The target is a bacterial cyclic nucleotide-binding domain-containing protein.

Target sequence: MKLQTSLDSQNLNSEKRPWGSFKEIYKNELINVKVIKVNPKSKLSLQSHKKREEHWIIEQGYARVTLNKEKIYLEKGQQVHIPQGAIHRLENTHHTDQLVVIEIQQGSYFGEDDITRYEDDYNRA

Starting nanobody binder, numbered sequentially along the chain: QVQLQESGGGLVQAGGSLRLSCAASGTIFSRNSMGWYRQAPGKEREFVAAISRSGYTYYADSVKGRFTISRDNAKNTVYLQMNSLKPEDTAVYYCAVLRAIAITSSRVDYWGQGTQVTVSS

Computed backbone of the complex, before any changes:
Amino acid sequence: MKLQTSLDSQNLNSEKRPWGSFKEIYKNELINVKVIKVNPKSKLSLQSHKKREEHWIIEQGYARVTLNKEKIYLEKGQQVHIPQGAIHRLENTHHTDQLVVIEIQQGSYFGEDDITRYEDDYNRA
Amino acid sequence: QVQLQESGGGLVQAGGSLRLSCAASGTIFSRNSMGWYRQAPGKEREFVAAISRSGYTYYADSVKGRFTISRDNAKNTVYLQMNSLKPEDTAVYYCAVLRAIAITSSRVDYWGQGTQVTVSS
């Protein structure tokens, strides 16, 4: 297996979003690792993606996670696996505390055009 | 090794109260969410209540306002106070260590042995 630096060749991205922000901290052809920050009372789109799975580890705060038909409540140190193709959403239901999640994406493709959005408070569907 | 010991079950008249206790052994209690599930004869095991490590509580709709979950980390014990009991609350009640709080039992790491609660009409 050949190691490939992701810092020089893959351009680590950082974006502000209406719900918070994300920052890519490591990326290669097999894995993409992000820090996701979610503002109080904010949520990401309800979405799925066909070419990757994700692992979410709660670093700070409290999360409500939709996974298919299940609601899961997580706090610091807990985690959830998002299987490839699963419908999911990350939500911060707290009024004042920020939510920080380490997201590990694994799969064949990490582009935004693999995302199907079903509900989006910010009209990106 | 995780051991969960439920107590406090029994026979009670409708409208009565019971308090269930679940003592944990080992070192996992204070670091985990805890919950109660129940199973009536011929039915699937269902969520009743859960309490997170930080003290947030979650309840099934059928028990909201009647049941209260609490935890005492010094005693490694979770409690379920059951008030205004109904015959449909009759079930074996199981204490659980939760990987995450969810309605399904898919997030349960360890189960207790169960304690019978019987509510007569």

All structures and binding outcomes here are computed predictions, not laboratory measurements.

## Candidate 1

Problem: Does the S52P/S54G variant enhance the binder's binding to the target?

Solution: No, it reduces predicted binding, so the starting design stays the baseline. Both serines, in the binder's CDR2 loop, hydrogen-bond to target Glu75. Proline and glycine lack their hydroxyls, which may explain why the variant has no reliable placement.

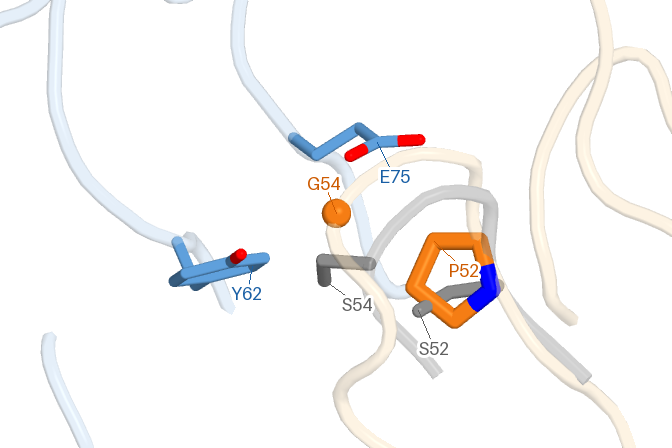
S52P/S54G near target Tyr62 and Glu75, with old side chains gray, new ones orange and target residues blue. Only one of the repeated predictions is pictured each time, with dashes for its possible hydrogen bonds; a bond that most other predictions lack is treated as absent in the text.

## Candidate 2

Problem: True or false: relative to the baseline, I101F would favor binding.

Solution: False; it is predicted to disfavor binding. In the binder's CDR3 loop, Ile101 rests against target Tyr73, and their backbones share a hydrogen bond. A bulky ring may fit poorly here, though the new pose is too uncertain to tell.

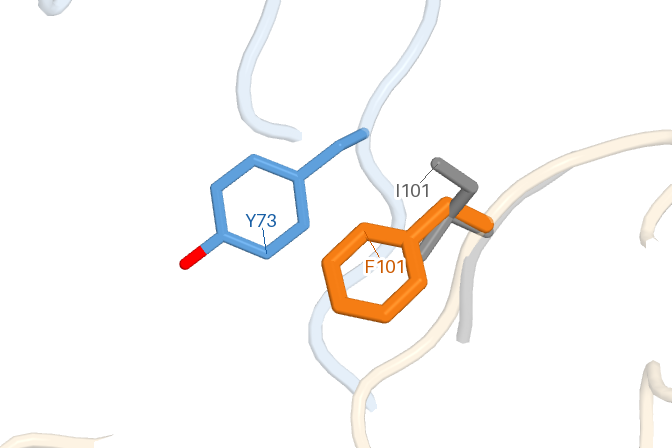
I101F beside target Tyr73.

## Candidate 3

Problem: After S106W, how well does this binder bind?

Solution: Probably far less well, the prediction says. Ser106 in CDR3 hydrogen-bonds to target Glu70. Tryptophan removes the hydroxyl and may crowd the loop, and no dependable pose emerges.

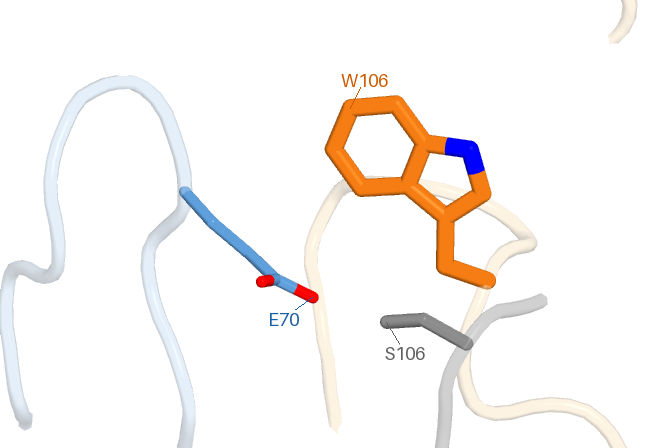
S106W beside target Glu70.

## Candidate 4

Problem: Consider A100V. Does it raise, lower, or preserve binding?

Solution: It raises predicted binding and becomes the baseline. Ala100 in CDR3 only grazes the target, whereas valine nestles against target Ile72 and Leu74, probably covering this hydrophobic patch better. The gain comes despite lost hydrogen bonds from binder Tyr56 to target His94 and binder Thr104 to target Glu70.

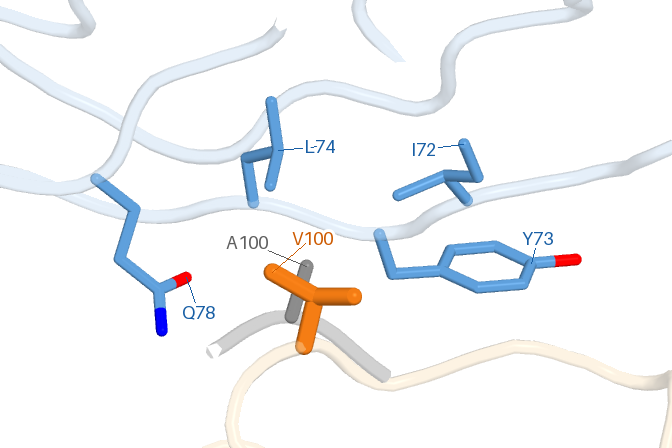
A100V with target Ile72, Tyr73, Leu74 and Gln78.

## Candidate 5

Problem: Does the Y56R/I103T variant hold on to the target more tightly?

Solution: Seemingly yes, as modelled, and both substitutions carry forward. Binder Arg56 keeps the tyrosine's contact with target Tyr62 but not His94. Binder Ile103 leans on target Tyr73, while threonine lies against target Lys71 and hydrogen-bonds to its backbone through both backbone and hydroxyl. These bonds plausibly fasten CDR3 to the target strand, though neither substitution is tested alone.

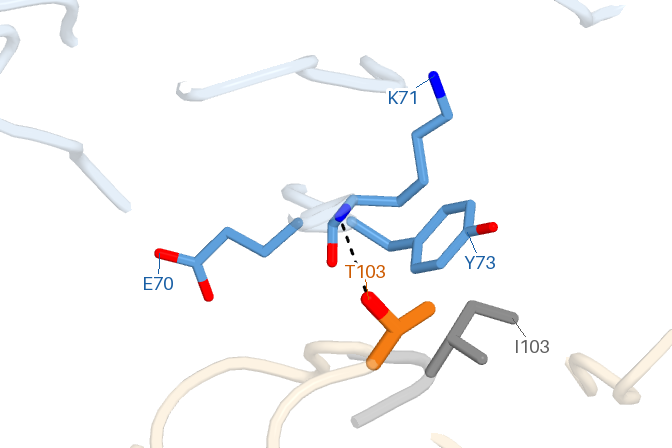
I103T with target Glu70, Lys71 and Tyr73.

## Candidate 6

Problem: Does the Y58R variant enhance binding to the target?

Solution: No, it greatly reduces predicted binding. Tyr58 in CDR2 sits against target Tyr73, and flexible, charged arginine may be a poor replacement for that aromatic surface. The variant cannot be placed with confidence.

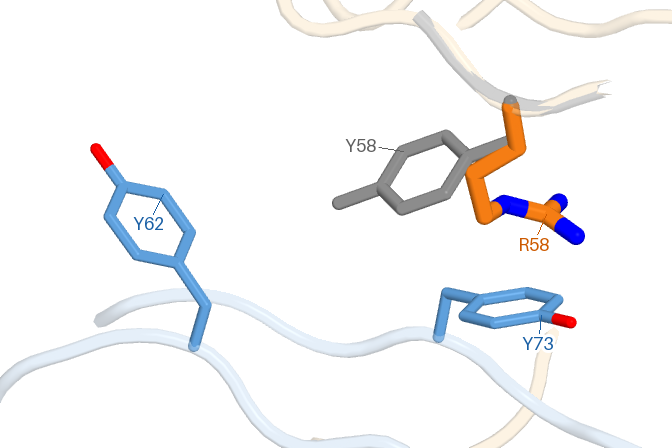
Y58R laid onto the earlier design's pose, near target Tyr62 and Tyr73.

## Candidate 7

Problem: True or false: relative to the baseline, I101M would favor binding.

Solution: False; it is expected to disfavor binding strongly. Methionine keeps both the backbone bond and the packing with target Tyr73, and binder Val100 even gains contact with target Gln78. The contacts do not explain the drop.

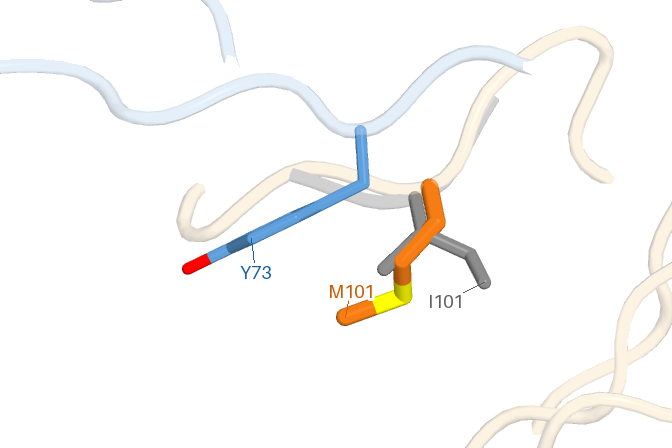
I101M beside target Tyr73.

## Candidate 8

Problem: After I101L, how well does this binder bind?

Solution: Much less well than before, by prediction. Leucine also retains the contacts with target Tyr73, but binder Val100 loses its packing against target Leu74. Phenylalanine, methionine and leucine all lack isoleucine's branch at the beta carbon, which may help hold this stretch in an extended, strand-like shape.

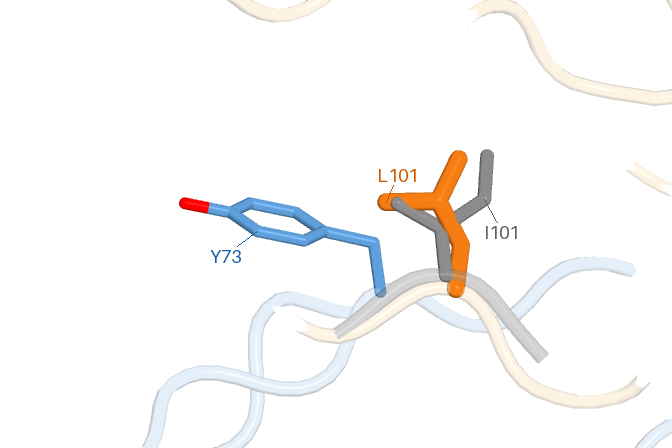
I101L beside target Tyr73.

## Candidate 9

Problem: Consider S54V/A102F/T103Y. Does it raise, lower, or preserve binding?

Solution: It sharply lowers predicted binding. The binder gives up the Ser54 and Thr103 hydroxyls, which bond to target Glu75 and the Lys71 backbone respectively, and a large ring replaces its Ala102 against target Ile72. Lost bonds or crowding could be responsible, but three substitutions and an uncertain pose leave the cause open.

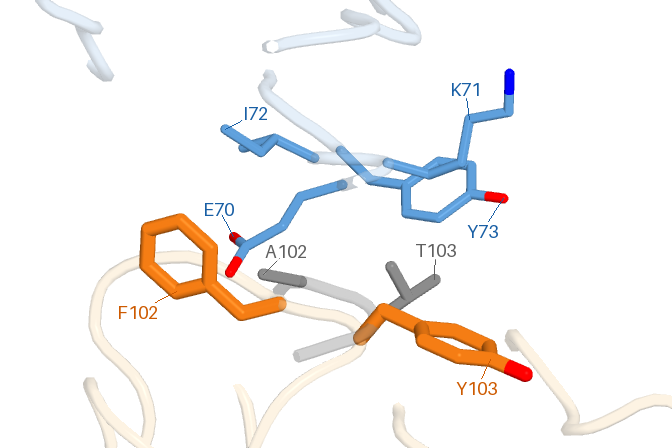
A102F/T103Y with target Glu70, Lys71, Ile72 and Tyr73.

## Candidate 10

Problem: Does the R56N variant hold on to the target more tightly?

Solution: Seemingly not; its modelled grip stays similar, and the baseline keeps Arg56. Arginine lies against target Tyr62, while the shorter asparagine only brushes target Tyr62 and Glu75. That packing appears to contribute little.

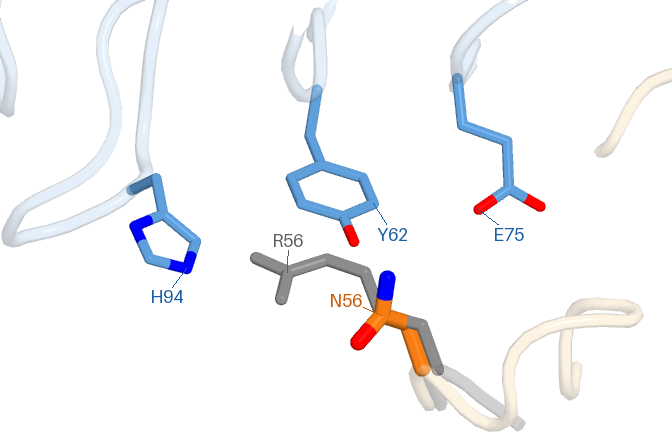
R56N with target Tyr62, Glu75 and His94.

## Candidate 11

Problem: Does the T104S variant enhance binding to the target?

Solution: Yes, it enhances predicted binding and becomes the baseline. Thr104 in CDR3 both touches and hydrogen-bonds to target Glu70, and serine keeps only the packing. Dropping a methyl group might ease the fit, but the contacts give no clear reason for the gain.

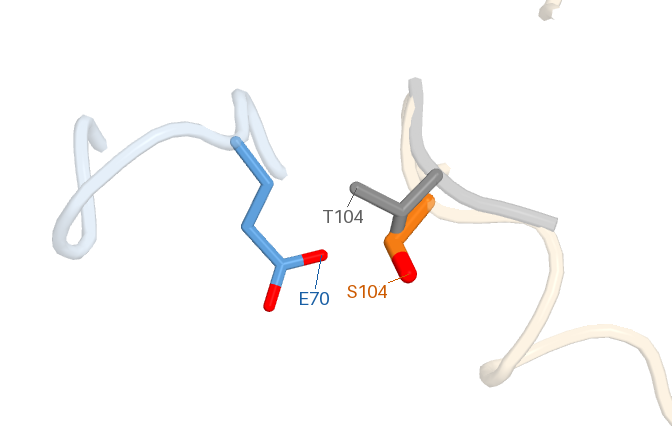
T104S beside target Glu70.

## Candidate 12

Problem: True or false: relative to the baseline, R56K/T103V would favor binding.

Solution: False; computed binding falls steeply. Binder Lys56 retains arginine's charge and contact with target Tyr62. Binder Val103 matches threonine's shape and keeps the backbone pairing and packing with target Lys71, but loses the hydroxyl's bond to that residue's backbone. This loss is the likelier cause, although it is not isolated.

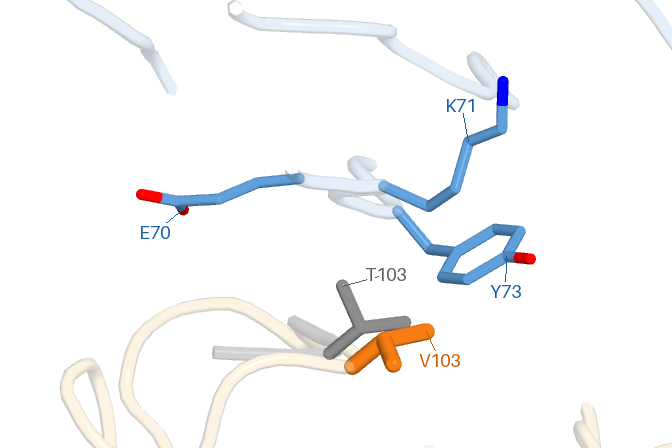
T103V with target Glu70, Lys71 and Tyr73.

## Candidate 13

Problem: After Y58G/R99I, how well does this binder bind?

Solution: It is predicted to bind far less well. Glycine removes the ring that meets target Tyr73, and isoleucine replaces binder Arg99, whose backbone bonds to target Gln78. No trustworthy pose results. The outcome echoes Y58R, though R99I may contribute too.

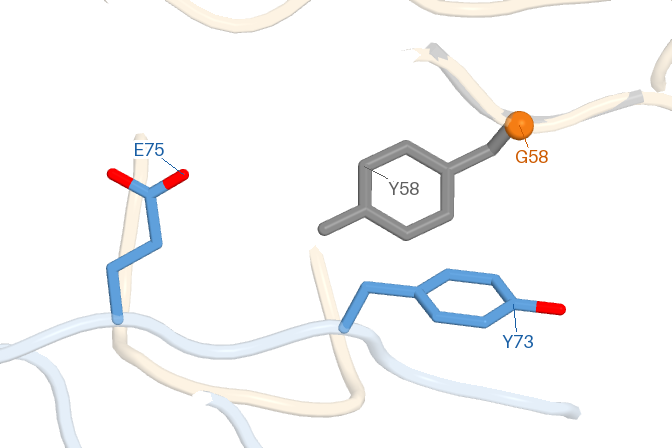
Y58G laid onto the earlier design's pose, near target Tyr73 and Glu75.

## Candidate 14

Problem: Consider R99D/A102S/S105T. Does it raise, lower, or preserve binding?

Solution: It raises computed binding, and all three CDR3 substitutions join the baseline. Binder Ser102 trades alanine's contact with target Ile72 for packing and a hydrogen bond with target Glu70. Binder Asp99 keeps the backbone bond to target Gln78, and binder position 105 has no lasting contact before or after. The new hydroxyl suits a carboxylate, but the charge reversal at 99 or a change in loop shape could also matter.

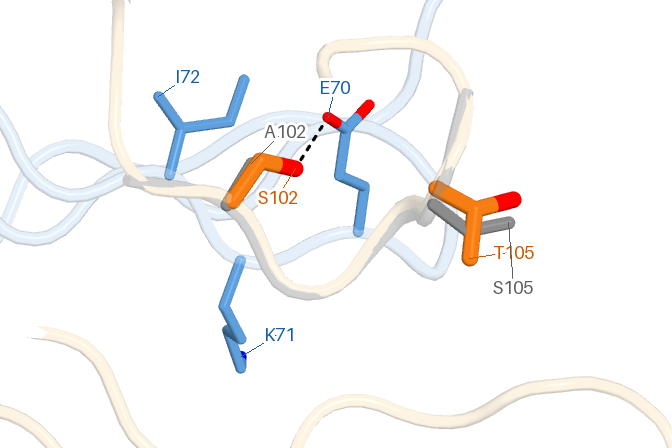
A102S/S105T with target Glu70, Lys71 and Ile72.

## Candidate 15

Problem: Does the R53P/S102N/T103V variant hold on to the target more tightly?

Solution: Seemingly not; its predicted grip loosens greatly. Binder position 53 only skims the target either way, and binder Asn102 still bonds to target Glu70. Valine again forfeits the hydroxyl's bond to target Lys71, while binder Asp99 loses its bond to target Gln78. New bonds from binder Ser54 and Ser106 apparently do not compensate, and no single substitution can be blamed.

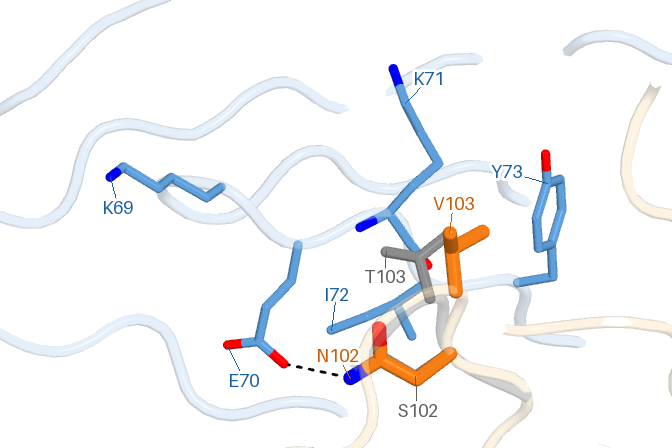
S102N/T103V with target Lys69 through Tyr73.

## Candidate 16

Problem: Does the I101F/S102A variant enhance binding to the target?

Solution: No, it greatly reduces predicted binding. Binder Phe101 keeps the contacts with target Tyr73, but binder Ala102 loses serine's bond to target Glu70, which binder Ser104 now bonds to instead. Binder Thr103 also loses its packing and side-chain bond with target Lys71. The ring may displace the loop, consistent with I101F faring worse alone, though S102A may add to the loss.

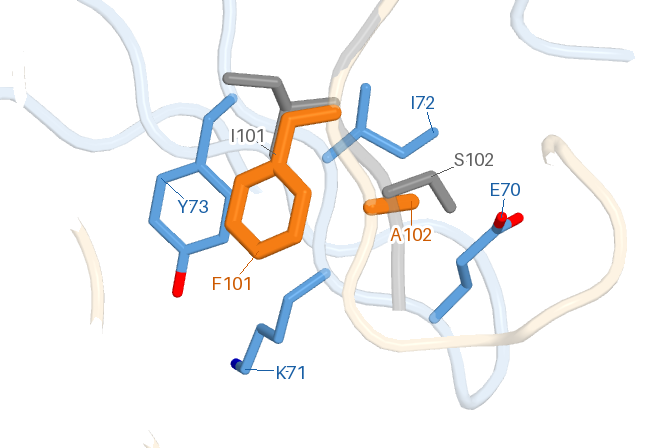
I101F/S102A with target Glu70, Lys71, Ile72 and Tyr73.

## What the predictions favor

The best design is candidate 14, which carries Y56R/R99D/A100V/A102S/I103T/T104S/S105T and is predicted to bind far better than the starting design.

Final sequence: QVQLQESGGGLVQAGGSLRLSCAASGTIFSRNSMGWYRQAPGKEREFVAAISRSGRTYYADSVKGRFTISRDNAKNTVYLQMNSLKPEDTAVYYCAVLDVISTSTSRVDYWGQGTQVTVSS

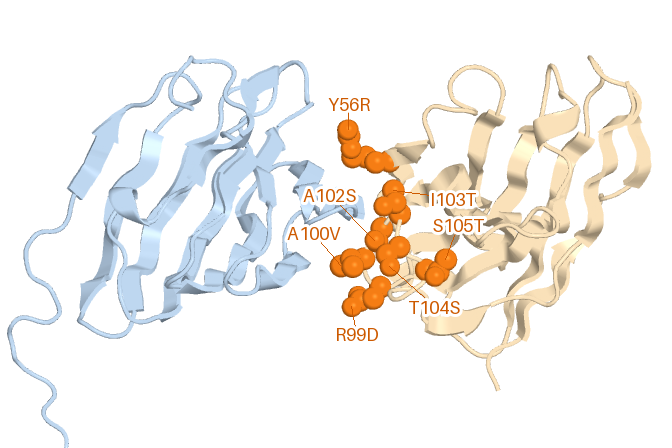
The final complex, with the target pale blue, the binder pale orange and side chains that differ from the start as orange spheres.

The predictions favor a CDR3 that runs along the target strand from Glu70 to Leu74, with binder positions 101 and 103 pairing backbones with target Tyr73 and Lys71. Side chains still matter along this stretch. Valine is preferred to alanine at binder position 100, over target Ile72 and Leu74, and isoleucine beats every alternative tried at 101. Threonine appears to suit 103 because its hydroxyl adds a bond to the target backbone, though that evidence comes from combined substitutions.

Around this core, the favored binder offers small polar residues to two target glutamates: Ser52 and Ser54 meet target Glu75, while Ser102 and Ser104 meet target Glu70, which also forms a salt bridge with binder Arg107. Binder Tyr58 supplies an aromatic partner for target Tyr73, and binder position 56 accepts arginine or asparagine about equally.

In the binder, the predictions argue against replacing Ile101 even with a similar hydrophobic residue, removing the ring at 58, placing tryptophan at 106, or making combinations that strip the hydroxyls from 52, 54 or 103.